# Designing a minibinder for the ribonuclease P protein component

The target is the ribonuclease P protein component.

Target sequence: MTPPLSPVPPVTSTPSATFRPYERLNDPADFRRAFERKRSASDPRMVVHGVENGRDYPRLGISVGRKRIRSAAARNVVKRAIREAFRLSKAELPPGLDLVVVPRGPGLTAAEARRTLPGLAQAIARRIGLKAAKAPTPP

Starting binder sequence: QDFLDFLQFEGGKEKFPENYRKYKELGYTEEDLKEMAKKYAGDDPEYAEVLVNMVEEFEDKVEAHQ

Predicted complex (target, then binder):
């Protein structure tokens, strides 16, 4: 017996920040929307592209291939680092923003990405005209 | 043929080898798929890189299963 597909995200019962499947960009069309929006911010380690998503939570896509990082193992390390940074910083990320992260090369750590990703995402949200992330600014 | 449908993930990672094998059975090489990705992206080099990266991810996953 095949259960029906769940159109609703699962209940968030986890006490720690978790990277959920519905927070992941997998569809090439979602990546295209982010790039067509022409709103990006960057630091020495990565470029971040952003686009409105019409949801009340942020989503993350990562684009890295052999052109930027030759080793598959090194690409997986960097992707996990970026996912970790997203997971740990979700409360600081704009909730209506899809983020596509393009690392510039190998060796980006979760700590490095964690320090800069929220500021880059918030800069994009300001340029787009989205509300700032709620959690970092409660009085 | 709609190349974008080839690249979509239809419910998880377990479908990657099946999609890859389908296109390999039709005679498409990794190079062919990258050329299709570049054609589909048109004159948008950032989007072309994304689609090429997706093709490379398919190749990596098939290699991990062999």
């Amino acid at each position: 017996m095949t259960p029906p597909l769940s159109p609703v995200p699962p209940v968030t019962s986890t006490p720690s920040a978790t990277f959920r499947p519905y927070e992941r960009l997998n569809d090439p069309a979602d990546f295209r929307r982010a790039f067509e929006r022409k709103r990006s911010a960057s630091d020495p380690r990565m470029v971040v592209h952003g686009v409105e998503n019409g949801r009340d939570y942020p989503r993350l896509g990562i684009s890295v291939g052999r052109k930027r990082i030759r080793s598959a193992a090194a690409r997986n390390v960097v992707k996990r680092a970026i996912r970790e940074a997203f997971r740990l910083s979700k409360a600081e990320l704009p909730p209506g923003l899809d983020l596509v992260v393009v690392p510039r090369g190998p060796g980006l750590t979760a700590a490095e990405a964690r320090r800069t990703l929220p500021g880059l995402a918030q800069a994009i949200a300001r340029r787009i005209g989205l509300k700032a992330a709620k959690a970092p600014t409660p009085p | 043929q709609d190349f974008l449908d080839f690249l979509q993930f239809e419910g998880g990672k377990e479908k990657f080898p099946e999609n890859y094998r389908k296109y390999k059975e039709l005679g498409y090489t990794e190079e062919d798929l990258k050329e299709m990705a570049k054609k589909y992206a048109g004159d948008d080099p950032e989007y072309a890189e994304v689609l090429v990266n997706m093709v490379e991810e398919f190749e990596d996953k098939v290699e991990a299963h062999q």

All structures and binding outcomes here are computed predictions, not laboratory measurements.

## Step 1. Positions 47 and 58

The binder takes two changes: tyrosine 47 to phenylalanine and phenylalanine 58 to glutamate. Tyr47 rests against target Pro28 and Arg32, while Phe58 makes no lasting target contact.

Swapping in this pair leaves a stronger predicted binder, and both changes are kept. Phe47 lies against target Phe31 and Arg32, and Glu58 stays off the target. Binder Tyr40 gains a hydrogen bond to target Arg32, binder Asp44 gains a salt bridge to target Lys38, and binder Leu4 leaves target Pro28. Losing the hydroxyl may suit the ring to its nonpolar neighbour Phe31, though either change could be responsible.

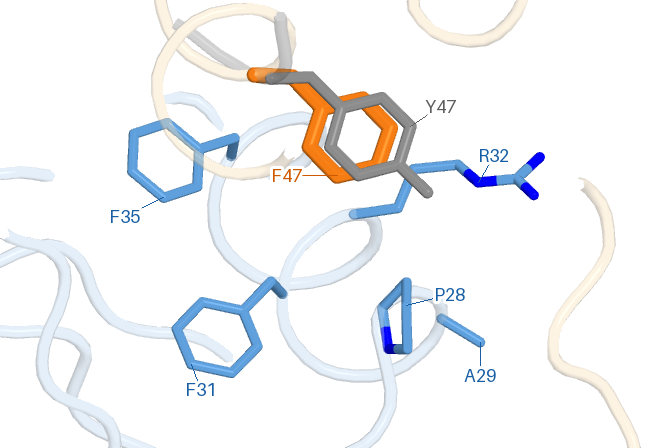
Tyrosine 47 to phenylalanine, with the old side chain gray, the new one orange, and target residues including Pro28, Phe31 and Arg32 blue. In every panel, a dashed line is a polar contact in that particular model; a bond that most other predictions lack is treated as absent in the text.

## Step 2. Positions 9 and 40

Two changes are made to the binder: phenylalanine 9 to leucine and tyrosine 40 to glutamate. Phe9, in a loop, touches target Pro28, while Tyr40, on helix 3, leans on target Arg32 and hydrogen-bonds to it.

The predicted outcome for binding is an improvement, and both are carried forward. Leu9 reaches Pro28 and Arg32, and Glu40 forms a salt bridge with Arg32. Together they plausibly satisfy both parts of the arginine, its hydrocarbon stem and its charged tip.

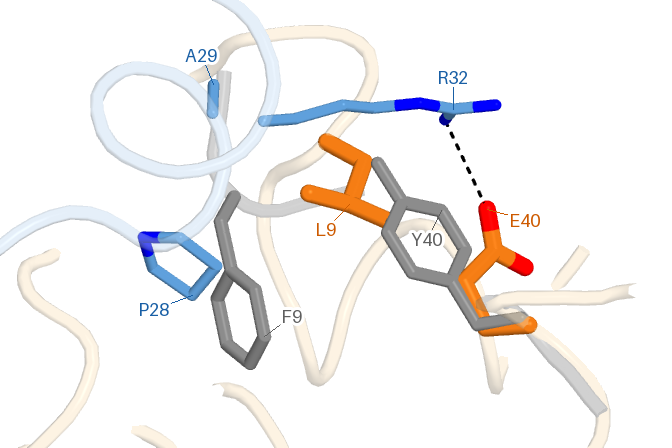
Phenylalanine 9 to leucine and tyrosine 40 to glutamate near target Pro28 and Arg32, with the old binder laid onto the new pose.

## Step 3. Positions 34 and 59

Next come lysine 34 to glutamate and glutamate 59 to glycine. Binder Lys34 holds its positive charge near target Arg66, which binder Glu59 only grazes.

The prediction is worse binding than the best design so far, and neither is kept. Glu34 removes the like charge but scarcely reaches Arg66, and Gly59 makes no lasting contact. Glycine may loosen helix 4, outweighing any electrostatic relief.

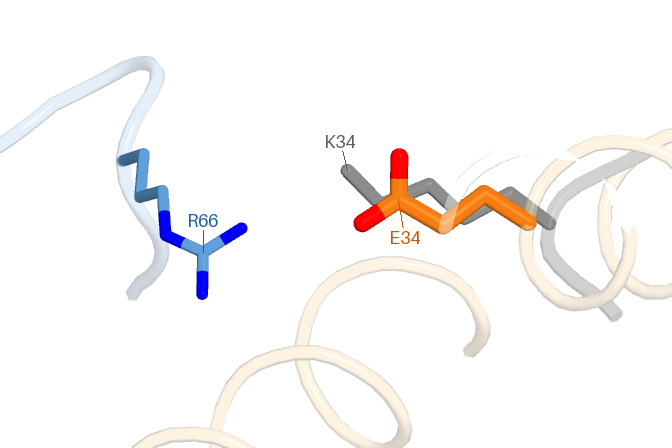
Lysine 34 to glutamate beside target Arg66.

## Step 4. Positions 56 and 57

Helix 4 takes glutamate 56 to arginine and glutamate 57 to alanine. Glu56 lies along target Arg66 and hydrogen-bonds to its backbone, while Glu57 forms a salt bridge with target Lys79.

Swapping these in leaves a far weaker predicted binder, which is dropped. It cannot be placed reliably on the target, so its contacts are unknown. Removing two acids and adding a base probably sets the helix at odds with this positive surface.

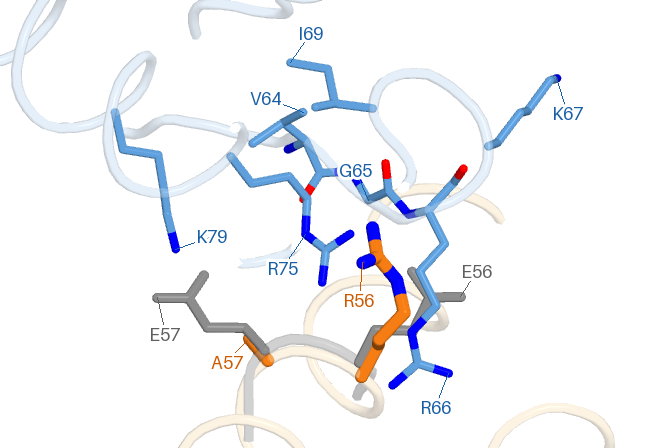
Glutamate 56 to arginine and glutamate 57 to alanine near target Arg66, Arg75 and Lys79, with the variant laid onto the earlier pose.

## Step 5. Positions 44 and 46

The binder's changes are aspartate 44 to asparagine and glutamate 46 to aspartate. Asp44, in a loop, pairs with target Lys38, and Glu46 rests on target Phe35.

The outcome for predicted binding is essentially no change, so the best design so far stands. Asn44 loses the salt bridge and brushes Phe35, while Asp46 keeps its contact with that ring. Binder Glu40 gains a backbone hydrogen bond with target Arg32. The Lys38 bridge may be dispensable, or its loss may be offset.

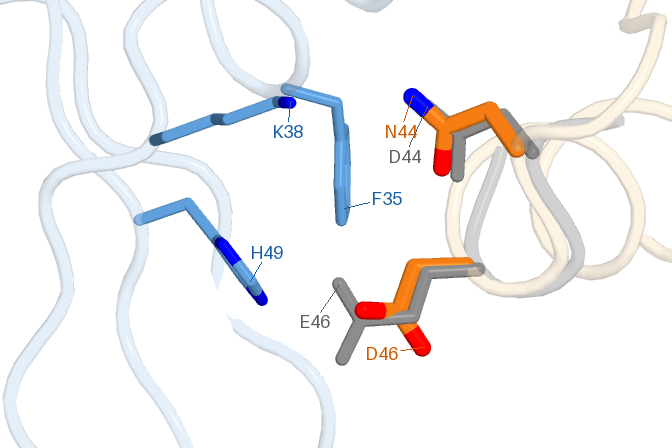
Glutamate 46 to aspartate and aspartate 44 to asparagine near target Phe35, Lys38 and His49.

## Step 6. Positions 46 and 53

This step combines glutamate 46 to serine with asparagine 53 to serine. Glu46 touches target Phe35. Asn53 fits against target Val64 and Gly65, hydrogen-bonding to Ser63 and the Gly65 backbone.

The predicted verdict is worse, and the pair is discarded. Ser46 still meets Phe35, but Ser53 loses both hydrogen bonds and only skims Val64 and Gly65. Serine is probably too short to replace an amide that spans two partners.

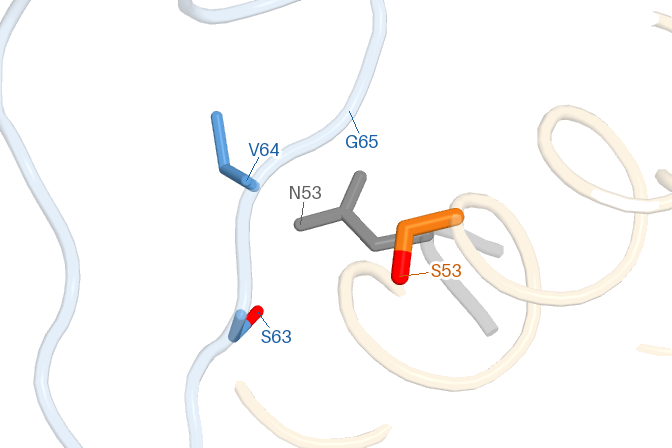
Asparagine 53 to serine beside target Ser63, Val64 and Gly65.

## Step 7. Positions 49 and 59

The changes are glutamate 49 to aspartate and glutamate 59 to leucine, both on helix 4. Glu49 forms salt bridges with target Lys67 and Arg68, and Glu59 grazes target Arg66.

The swap is expected to weaken binding and is not kept. Asp49 holds only Lys67, Leu59 hardly meets Arg66, and binder Val50 loses contact with target Ser63. One methylene shorter, aspartate seems to lack the reach to serve both bases, although the leucine may also contribute.

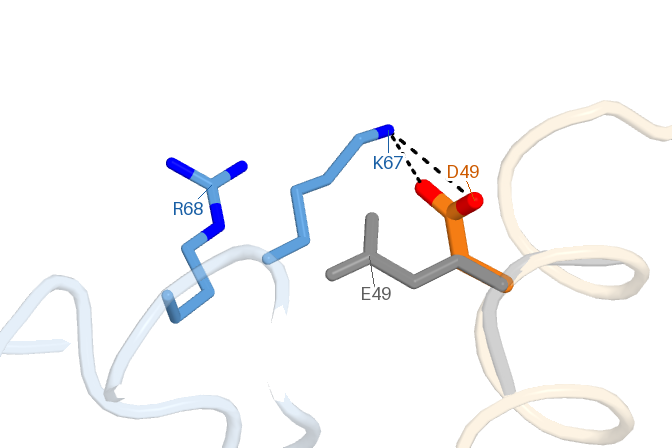
Glutamate 49 to aspartate beside target Lys67 and Arg68.

## Step 8. Positions 50 and 58

The binder receives valine 50 to isoleucine and glutamate 58 to phenylalanine. Val50 nestles among target Phe31, Phe35 and Ser63, while Glu58 has no regular target partner.

The outcome is a decline in predicted binding, and neither change stays. Ile50 keeps both rings but loses Ser63, binder Phe47 loses target Phe31, and Phe58 remains off the target. New contacts from binder Gln8 to target Asp27 and Pro28, and from binder Asp44 to target Phe35, do not compensate. Isoleucine may crowd its neighbours, or Phe58 may suit the binder's own structure less well.

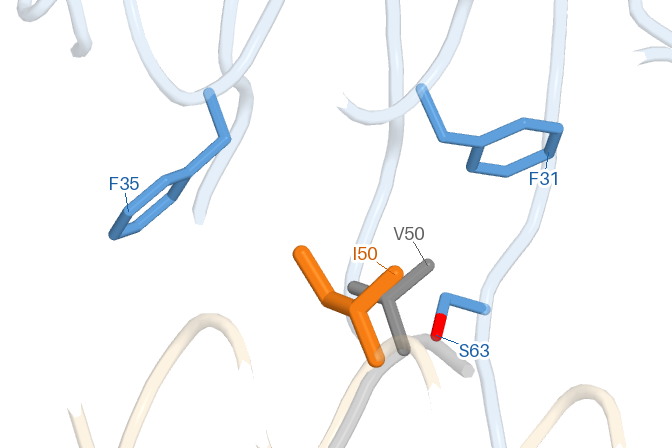
Valine 50 to isoleucine among target Phe31, Phe35 and Ser63.

## Step 9. Positions 47 and 60

Here the changes are phenylalanine 47 to glutamine and aspartate 60 to leucine. Phe47 sits against target Phe31 and Arg32, and Asp60 bridges target Arg66 and Arg75.

The prediction comes out worse, and both are set aside. Gln47 only brushes target Arg32 and Glu36, and Leu60 only brushes target Ala72 and Arg75, although binder Glu56 gains a salt bridge to Arg66. Either the lost aromatic packing or the lost charge pairs could explain the decline.

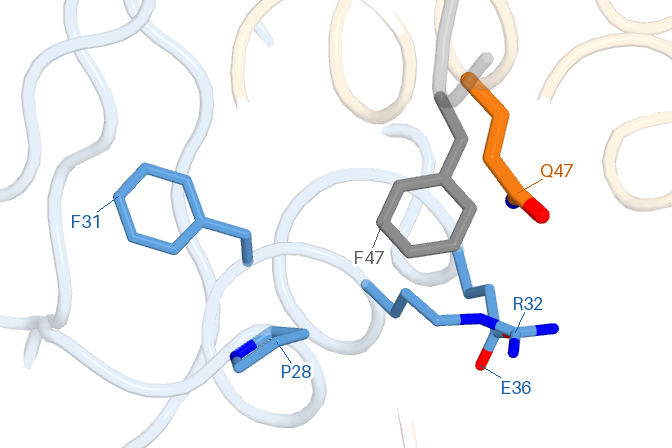
Phenylalanine 47 to glutamine near target Phe31, Arg32 and Glu36.

## Step 10. Positions 8 and 50

Valine 50 to isoleucine returns, now with glutamine 8 to aspartate. Val50 contacts target Phe31, Phe35 and Ser63, while the loop residue Gln8 lightly touches target Asp27 and Ala29.

Swapping these in leaves an about equally good predicted binder, and the best design so far stays. Asp8 grazes Ala29. As in step 8, Ile50 loses Ser63, binder Phe47 loses Phe31, and binder Asp44 gains Phe35. Isoleucine thus appears tolerable, which points to Phe58 as the likelier liability in step 8, unless Asp8 masks a cost here.

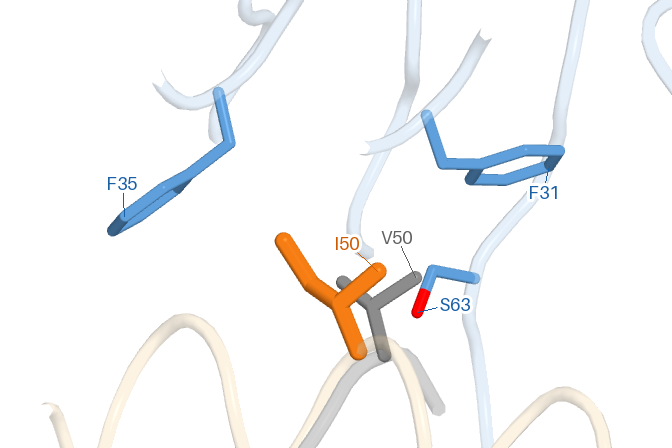
Valine 50 to isoleucine beside target Phe31, Phe35 and Ser63.

## Step 11. Positions 7 and 20

Two changes are made: leucine 7 to phenylalanine and tyrosine 20 to phenylalanine. Leu7, on helix 1, rests on target Pro28. Tyr20, on helix 2, has no persistent target contact.

The computed outcome for binding is an improvement, and both are kept. Phe7 also rests on Pro28, and Phe20 stays off the target. Aromatic rings often stack well on proline, and removing a hydroxyl might improve the binder's internal packing, but the two effects cannot be separated.

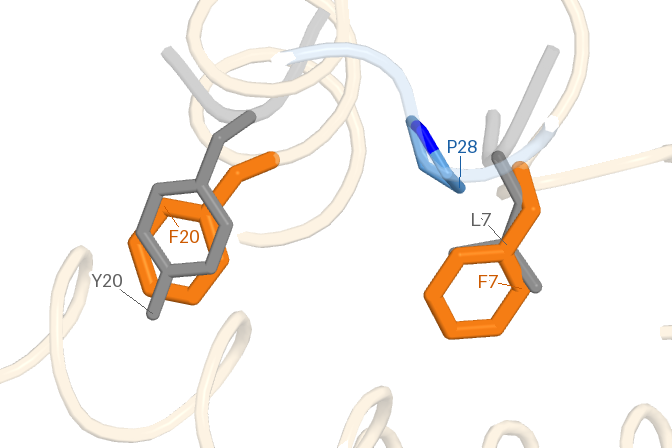
Leucine 7 to phenylalanine and tyrosine 20 to phenylalanine, shown with target Pro28.

## Step 12. Positions 25 and 42

This step pairs glutamate 25 to lysine, on helix 2, with glycine 42 to glutamate, in a loop. Neither original residue consistently touches the target.

The predicted verdict is better, and both are carried forward. Neither new residue makes a lasting target contact, so contacts do not explain the gain. An effect on the binder's own fold is possible.

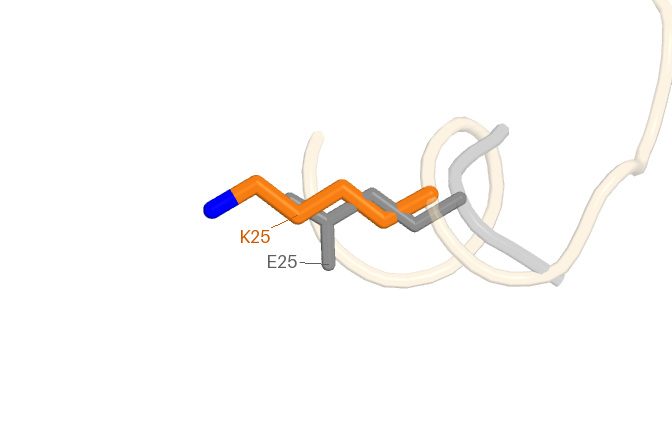
Glutamate 25 to lysine, with no target residue close enough to be drawn.

## Step 13. Positions 30 and 49

The changes are glutamate 30 to aspartate and glutamate 49 to leucine. Glu30, on helix 3, forms a salt bridge with target Arg66, and Glu49 pairs with target Lys67 and Arg68.

The swap leaves a much weaker predicted binder with no dependable placement, and it is dropped. Leucine cannot pair with either base, and a shorter acid may miss Arg66. Together with step 7, this suggests that position 49 needs both charge and length.

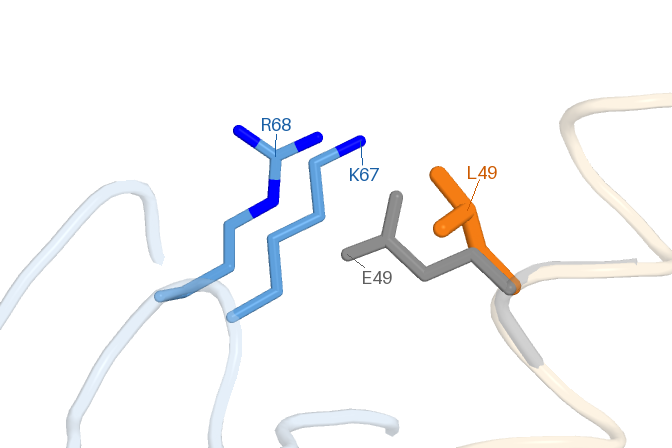
Glutamate 49 to leucine near target Lys67 and Arg68, with the variant laid onto the earlier pose.

## Step 14. Positions 9 and 56

The binder takes leucine 9 to aspartate and glutamate 56 to aspartate. Leu9 covers target Pro28 and Arg32, while Glu56 lies against target Arg66 and bonds to its backbone.

The outcome is a large decline in predicted binding, and neither is retained. Asp9 merely grazes target Ala29. Asp56 keeps the Arg66 contacts, adds a salt bridge to it and touches target Gly65. Binder Glu40 and Glu63 also gain bridges to target Arg32 and Arg66, respectively. Lost nonpolar packing at position 9 seems the likelier cause, and the extra charge pairs do not make up the difference.

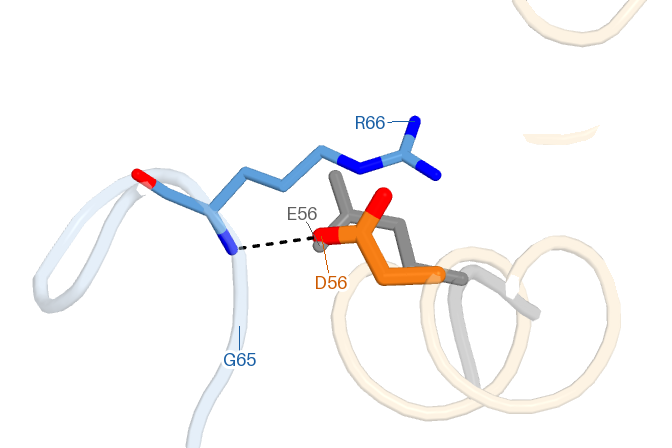
Glutamate 56 to aspartate beside target Gly65 and Arg66.

## Step 15. Positions 50 and 51

Next are valine 50 to arginine and leucine 51 to phenylalanine. Val50 fits against target Phe31, Phe35 and Ser63, whereas Leu51 just reaches target Pro28.

The prediction is far worse, with no trustworthy arrangement of the complex, and the pair is discarded. A long, charged arginine probably fits poorly in valine's compact, largely nonpolar site, and the larger residue at 51 may add crowding.

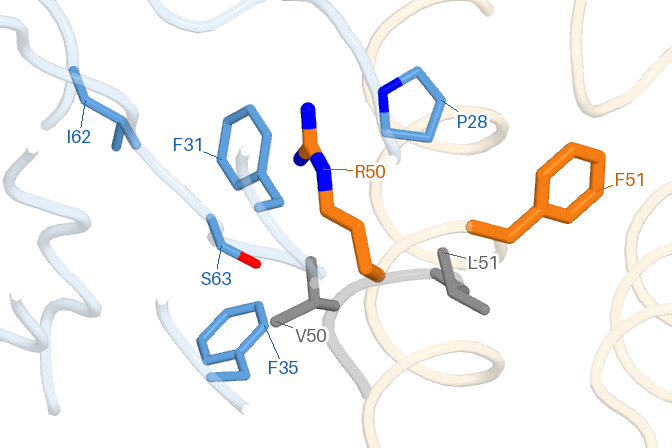
Valine 50 to arginine and leucine 51 to phenylalanine near target Pro28, Phe31, Phe35 and Ser63.

## Step 16. Positions 9 and 54

The changes are leucine 9 to isoleucine and methionine 54 to isoleucine. Both original residues touch target Pro28, and Leu9 also meets target Arg32.

Swapping these in is predicted to weaken binding greatly, so neither stays. Ile9 loses Arg32 and scarcely touches Pro28. Ile54 contacts target Pro28 and Phe31, and binder Glu40 gains a salt bridge to Arg32. As in step 14, a large decline accompanies lost packing at position 9, suggesting that leucine's shape matters. Isoleucine's branch near the backbone could also strain helix 4.

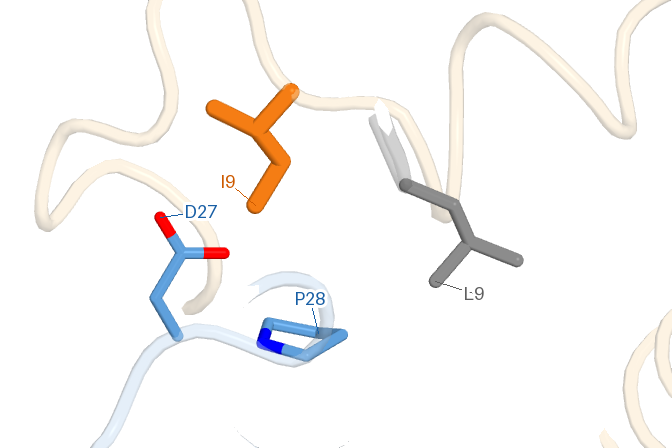
Leucine 9 to isoleucine near target Asp27 and Pro28, with the old binder laid onto the new pose.

## Step 17. Positions 30 and 46

The binder receives glutamate 30 to tyrosine and glutamate 46 to methionine. Glu30 pairs with target Arg66, and Glu46 lies on target Phe35.

The outcome for predicted binding is a steep decline, and both are dropped. Tyr30 makes no lasting contact, while Met46 touches target Phe35 and His49. Binder Phe47 and Leu51 gain target Pro28, and binder Met54 gains target Phe31. However, binder Leu9 loses Pro28 and Arg32, and binder Asp44 loses its bridge to target Lys38. Removing two acids may shift the binder in a way that extra nonpolar contact cannot repay.

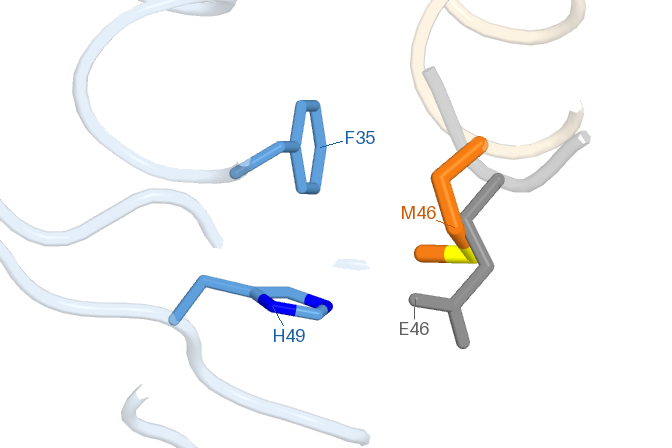
Glutamate 46 to methionine beside target Phe35 and His49.

## What this target wants from a binder

The best design overall carries the changes from steps 1, 2, 11 and 12. It is predicted to bind far better than the start, with a confidently modelled interface.

Final binder sequence: QDFLDFFQLEGGKEKFPENFRKYKKLGYTEEDLKEMAKKEAEDDPEFAEVLVNMVEEEEDKVEAHQ

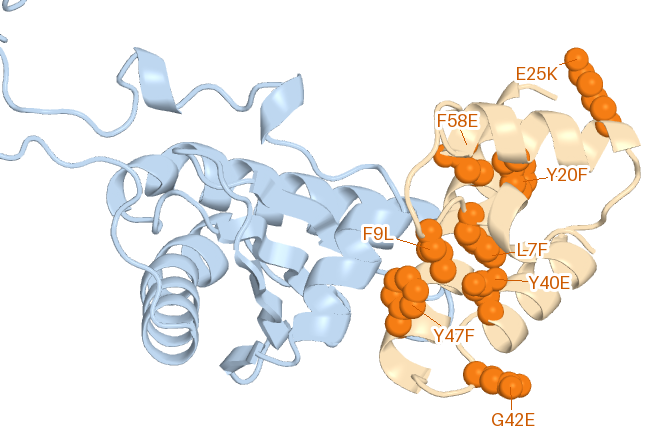
The whole final complex, with the target pale blue, the binder pale orange and side chains that differ from the start as orange spheres.

Because the changes come in pairs, preferences at single positions remain inferences. The predictions favor well-fitted nonpolar side chains over target Pro28, Phe31, Arg32 and Phe35, supplied by binder Phe7, Leu9, Phe16, Phe47, Val50 and Met54. Position 47 appears to suit an aromatic ring, position 9 leucine in particular, and position 50 valine or isoleucine. Nearby, binder Asn53 offers an amide to target Ser63 and the Gly65 backbone.

Against target Arg66, Lys67, Arg68, Arg75 and Lys79, the predictions favor acids with sufficient reach: binder Glu30, Glu49, Glu56, Glu57 and Asp60. Binder positions 44 and 46 seem to tolerate conservative changes, and the Glu40 bridge from step 2 does not persist in the final model. Positions off the interface may matter too, as step 12 suggests.

The predictions disfavor designs that remove acids facing the basic patch, shorten the side chains at 49 or 53, put charge at 9 or 50, or place glycine within helix 4. Added contacts alone are a poor guide, since several variants gain them while predicted binding falls.